# Tuning a minibinder against a bacterial Knr4/Smi1-like protein

The target is a bacterial protein containing a Knr4/Smi1-like domain. Its site spans strands, loops and a short stretch of helix, and mixes charged side chains with aromatic ones. The binder is a 91-residue minibinder that faces it mainly with helices 2 and 3.

Target sequence: MVVEFFKKINKGDYKALKISLTKNQIENLMPFYFEGKEEFILFYLTFNGVYFPKGAKISTESFLDVDEDEYYELELEYIYDIEYILEIKEAIKEQSEEVKKFAETHIPFARNAGGNDFFIEIPTGKIKYVSWEYGIEDGLIEVAPSFKDFCGAIEPW

Starting binder: MSLADRIVDILERYGGLEDARYLVERFYRMKGYDLDGDNEASDEEIIDAFIDFLRRKLRMVERYVDDEEGEFEVESYRRSIEALRERFGRR

Every structure and effect here comes from a prediction model, with no binding measured. Each design is compared with the template, the best binder so far. Residues belong to the binder unless marked as the target's.

## Design 1: R63→V

In helix 3, R63 forms salt bridges with target D81 and E87, rests against target Y84 and lies near the like-charged target K18. The predicted effect of R63→V is strongly negative. The model no longer places the binder with confidence, probably because a short, neutral valine cannot pair with either acid.

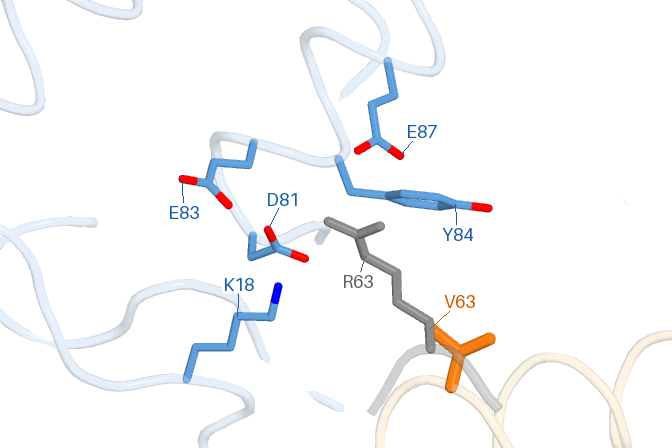
R63→V near target D81, Y84 and E87, with the old side chain gray, the new one orange and target residues blue. Here and below, any dashes link polar atoms that lie close in one sampled model; only those that persist from model to model count as bonds in the text.

## Design 2: D19→Y + R26→K

Loop residue D19 pairs with target K54, while R26 in helix 2 touches target G55 and forms salt bridges with target E75 and E77. Together the changes are predicted to be harmless but no help, so the template stays. Y19 finds no steady partner, and M30 loses target G114. K26 keeps both salt bridges, which may explain the tolerance.

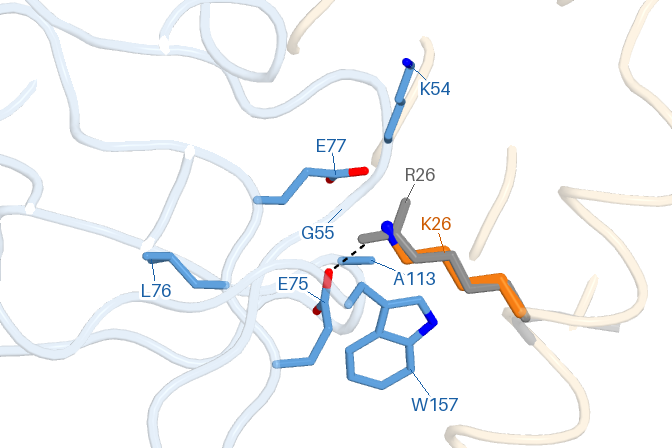
R26→K among target G55, E75 and E77.

## Design 3: K57→Y + R63→L

K57 in helix 3 pairs with target E77, and R63 with target D81 and E87. This design is predicted to weaken binding severely. No reliable pose emerges. Losing both positive charges from an acidic surface is a plausible cause, though their shares cannot be separated.

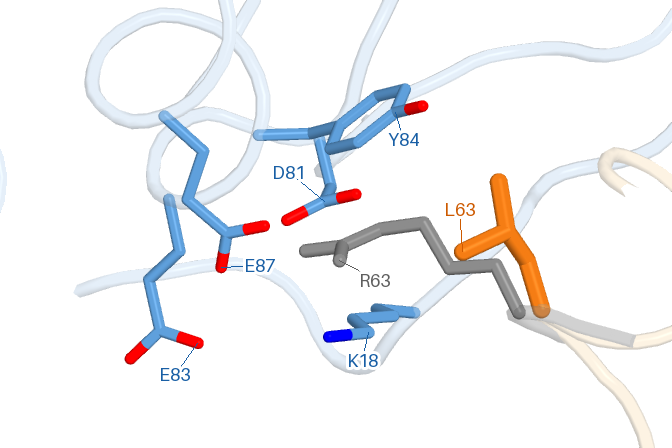
R63→L near target D81, Y84 and E87, with the variant overlaid on the template's pose.

## Design 4: L17→I + K57→R

Loop residue L17 has no steady target contact, and K57 has its salt bridge to target E77. The predicted effect is positive, and this design becomes the template. R57 keeps the bridge and adds a hydrogen bond to target Y51, while I17 stays off the interface. Arginine's extra hydrogen-bond donors may help, but neither change is tested alone.

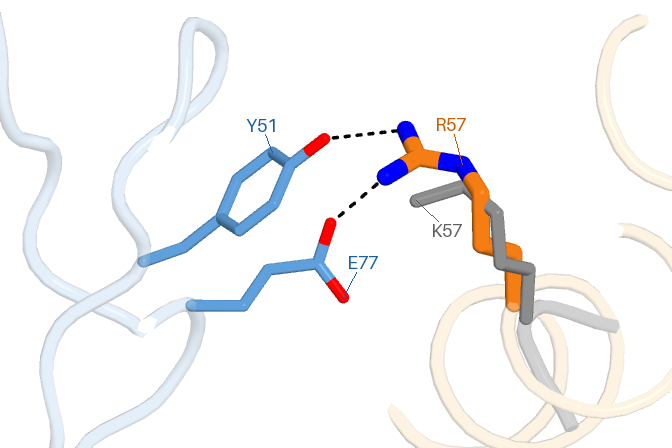
K57→R beside target Y51 and E77.

## Design 5: R26→V + M30→N

In the new template, R26 lies against target K54 and W157 and pairs with target E77. M30, a turn along helix 2, touches target A113. The changes are predicted to be harmful and are dropped. V26 touches target E75, A113 and W157, and N30 hydrogen-bonds to target E75. These gains apparently do not offset the losses, which include the salt bridge and Y22's hydrogen bond to the target K54 backbone.

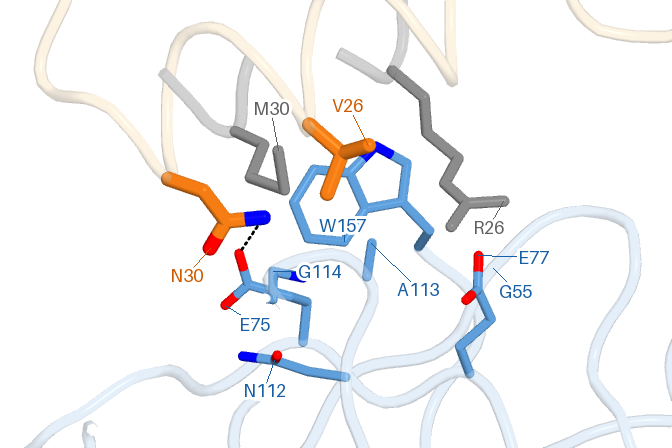
R26→V + M30→N near target E75, E77, A113 and W157.

## Design 6: M30→W

M30 sits against target A113. Tryptophan here is predicted to weaken binding, leaving the template as it is. W30 touches target G114 instead, and R26 loses contact with target K54 and W157. The large ring seems to disturb its neighbor's fit.

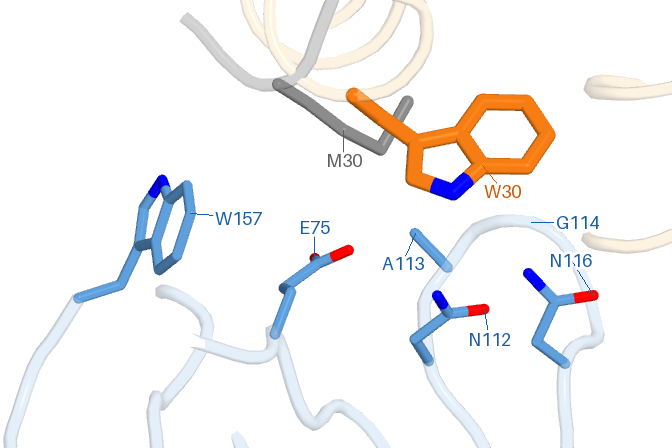
M30→W near target A113, G114 and W157.

## Design 7: D19→E + R63→K

D19 pairs with target K54, and R63 with target D81 and E87. Both changes preserve charge. The predicted effect is strongly negative, and the pose becomes uncertain. Lysine may lack the reach and forked tip that let arginine engage two acids, although E19 could contribute.

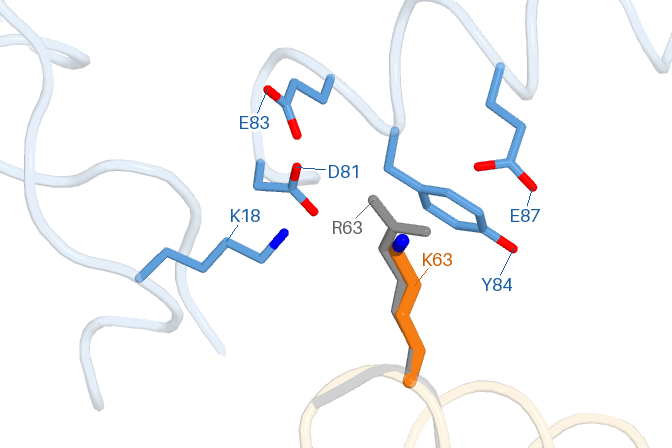
R63→K near target D81, Y84 and E87.

## Design 8: D19→M + R29→Q

D19 pairs with target K54. R29 in helix 2 leans on target W157, near the like-charged target K57. The combination is predicted to be harmful and is set aside. Q29 still touches target W157, but M19 has no steady contact and R26 loses target K54. Design 2 tolerates losing the D19 bridge, so that alone is an unlikely explanation.

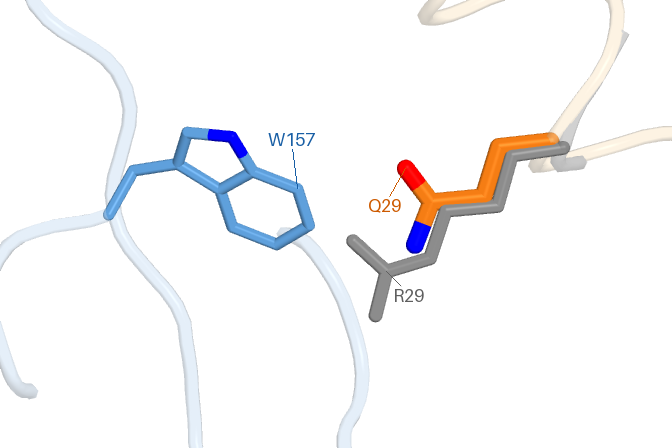
R29→Q beside target W157, with the old binder overlaid on the new pose.

## Design 9: R26→W

R26 touches target K54 and W157 and forms a salt bridge with target E77. This single change is predicted to strengthen binding, giving a new template. W26 spreads across target K54, G55, E75, E77, A113 and W157, and hydrogen-bonds to target E75. R56 also shifts its backbone hydrogen bond from target G114 to A113. A broad ring with a polar NH appears to suit this patch better than a positive charge does.

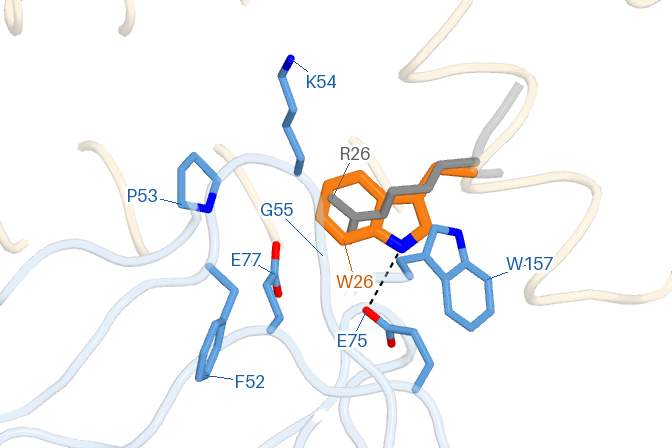
R26→W among target K54, G55, E75, E77 and W157.

## Design 10: R56→Y + R63→Y

In helix 3, R56 hydrogen-bonds to the target A113 backbone and touches target G114, near the like-charged target R111. R63 bridges target D81 and E87. The model predicts much weaker binding, so neither change is kept. Y56 lies on target G114 and G115, and Y63 on target Y84. Ring packing seems a poor substitute for the lost hydrogen bond and salt bridges.

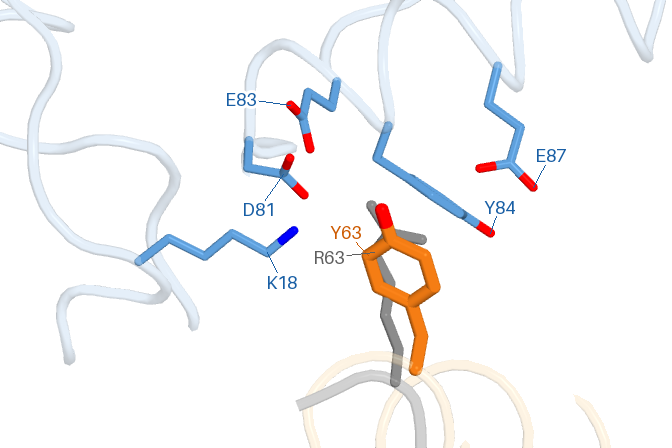
R63→Y near target D81, Y84 and E87.

## Design 11: R56→Q + M60→V

R56 contacts target A113 and G114, while M60, a turn along helix 3, nestles among target Y78, Y80, Y84 and R111. These changes are predicted to be very harmful and are discarded. Q56 makes a backbone hydrogen bond with target R111, V60 reaches only target Y51 and Y78, and W26 loses target E77 and A113. Valine may be too short for this aromatic cluster, though Q56 could also be responsible.

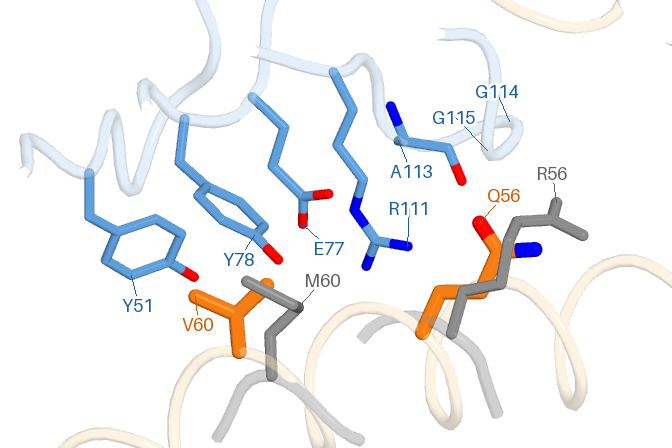
R56→Q + M60→V near target Y51, Y78, R111 and A113.

## Design 12: R29→M + R57→T

R29 rests on target W157, and R57 bonds to target Y51 and E77. The predicted effect is sharply negative, and the template stands. The binder has no dependable pose. As in design 3, position 57 loses its charge, a likely factor, but again a second change clouds the cause.

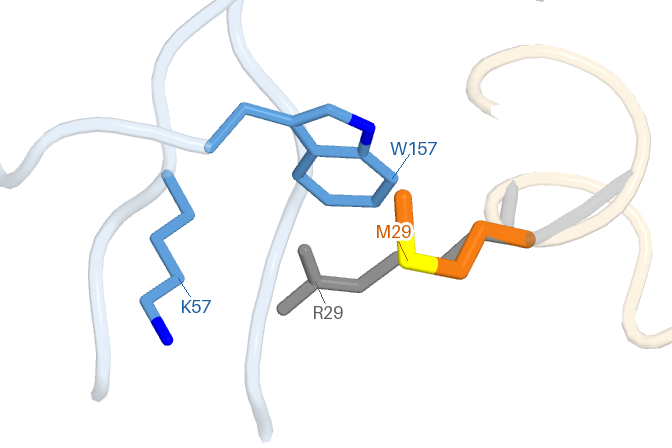
R29→M near target K57 and W157, with the variant overlaid on the template's pose.

## Design 13: M30→L + V61→L

M30 touches target A113 and G114, and V61 in helix 3 only grazes target Y78. The pair is predicted to be helpful and enters the template. L30 sits against target E75 and A113, L61 brushes target Y51 and Y78, and W26 gains target P53. Leucine at 30 may leave W26 room to settle, though the gain could come from either change.

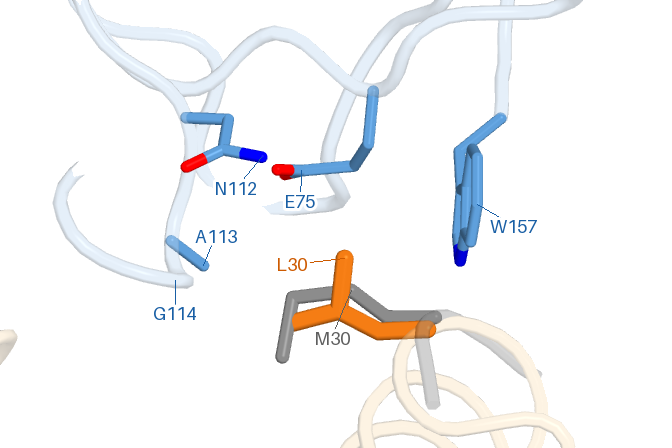
M30→L near target E75, A113 and G114.

## Design 14: G32→D + R57→K

Loop residue G32 makes no steady target contact, while R57 bonds to target Y51 and E77. This design is predicted to strengthen binding and takes over as the template. D32 stays off the interface, and K57 keeps only the salt bridge. The contacts do not explain the gain, but they suggest that the hydrogen bond from design 4 is dispensable.

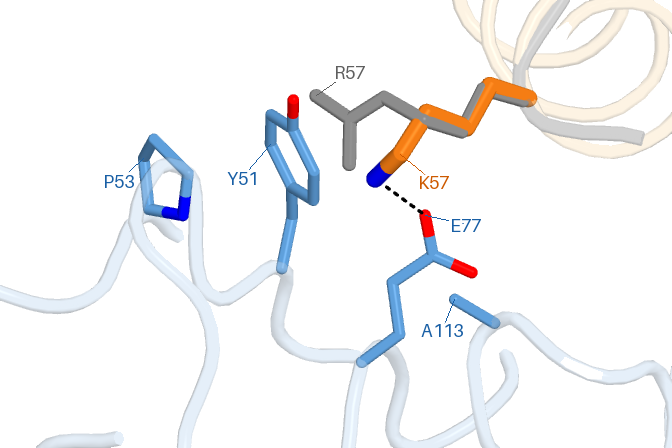
R57→K near target Y51 and E77.

## Design 15: W26→F + R29→V

W26 covers the patch between target P53, E75 and W157. R29 now pairs with target E73, and both rests on target W157 and hydrogen-bonds to its backbone. The predicted effect is strongly negative, so the template is retained. F26 touches only target E75 and W157, V29 hardly reaches target W157, and D19 and Y22 lose contacts with target K54. Shrinking both side chains probably loosens this whole edge of the interface.

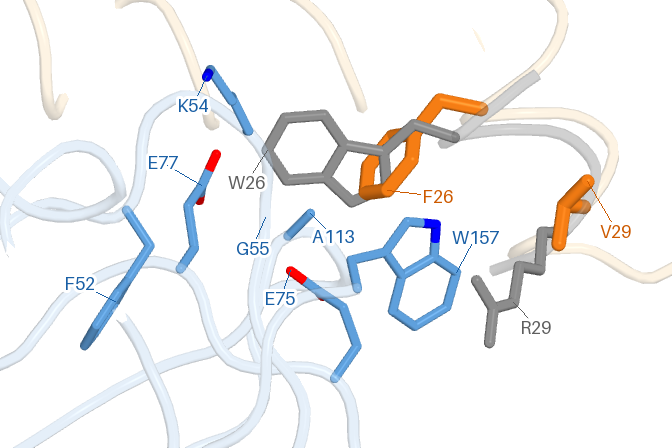
W26→F + R29→V near target K54, E75 and W157.

## What this target wants from a binder

Design 14 is the best overall, with a confidently modelled interface and far stronger predicted binding than the start. It carries L17→I + R26→W + M30→L + G32→D + V61→L, with position 57 back to lysine.

Final binder: MSLADRIVDILERYGGIEDARYLVEWFYRLKDYDLDGDNEASDEEIIDAFIDFLRRKLRMLERYVDDEEGEFEVESYRRSIEALRERFGRR

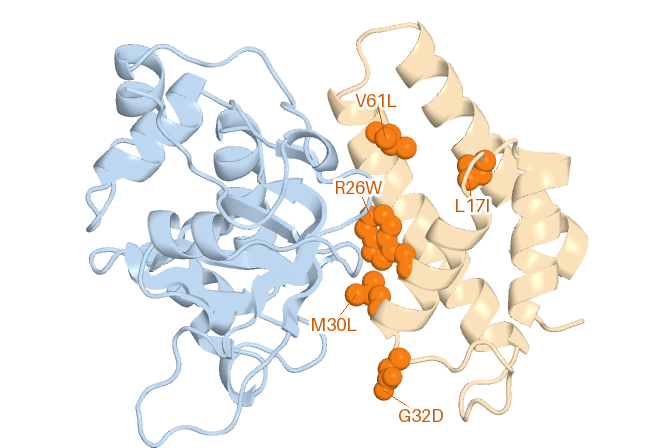
The final complex, with the target pale blue, the binder pale orange and side chains that differ from the start as orange spheres.

On helix 2, the predictions favor tryptophan at 26, covering the patch around target G55 and W157 and hydrogen-bonding to target E75. Beside it they favor a medium-sized hydrophobic residue at 30, such as leucine, and arginine at 29. D19 and Y22 hold target K54, though the D19 bridge appears less important.

On helix 3, they favor arginine at 63 for target D81 and E87, and lysine or arginine at 57 for target E77. The best design also keeps R56 at the target A113 backbone and the long M60 among the target's tyrosines, although these are only changed alongside other positions. F53 against target A113 and Y64 against target Y78 and D81 complete the interface but are never varied.

The predictions argue against replacing R63, even with lysine, against removing the charge at 57, and against tryptophan at 30. They also disfavor shrinking 26 and 29, or 56 and 60, together.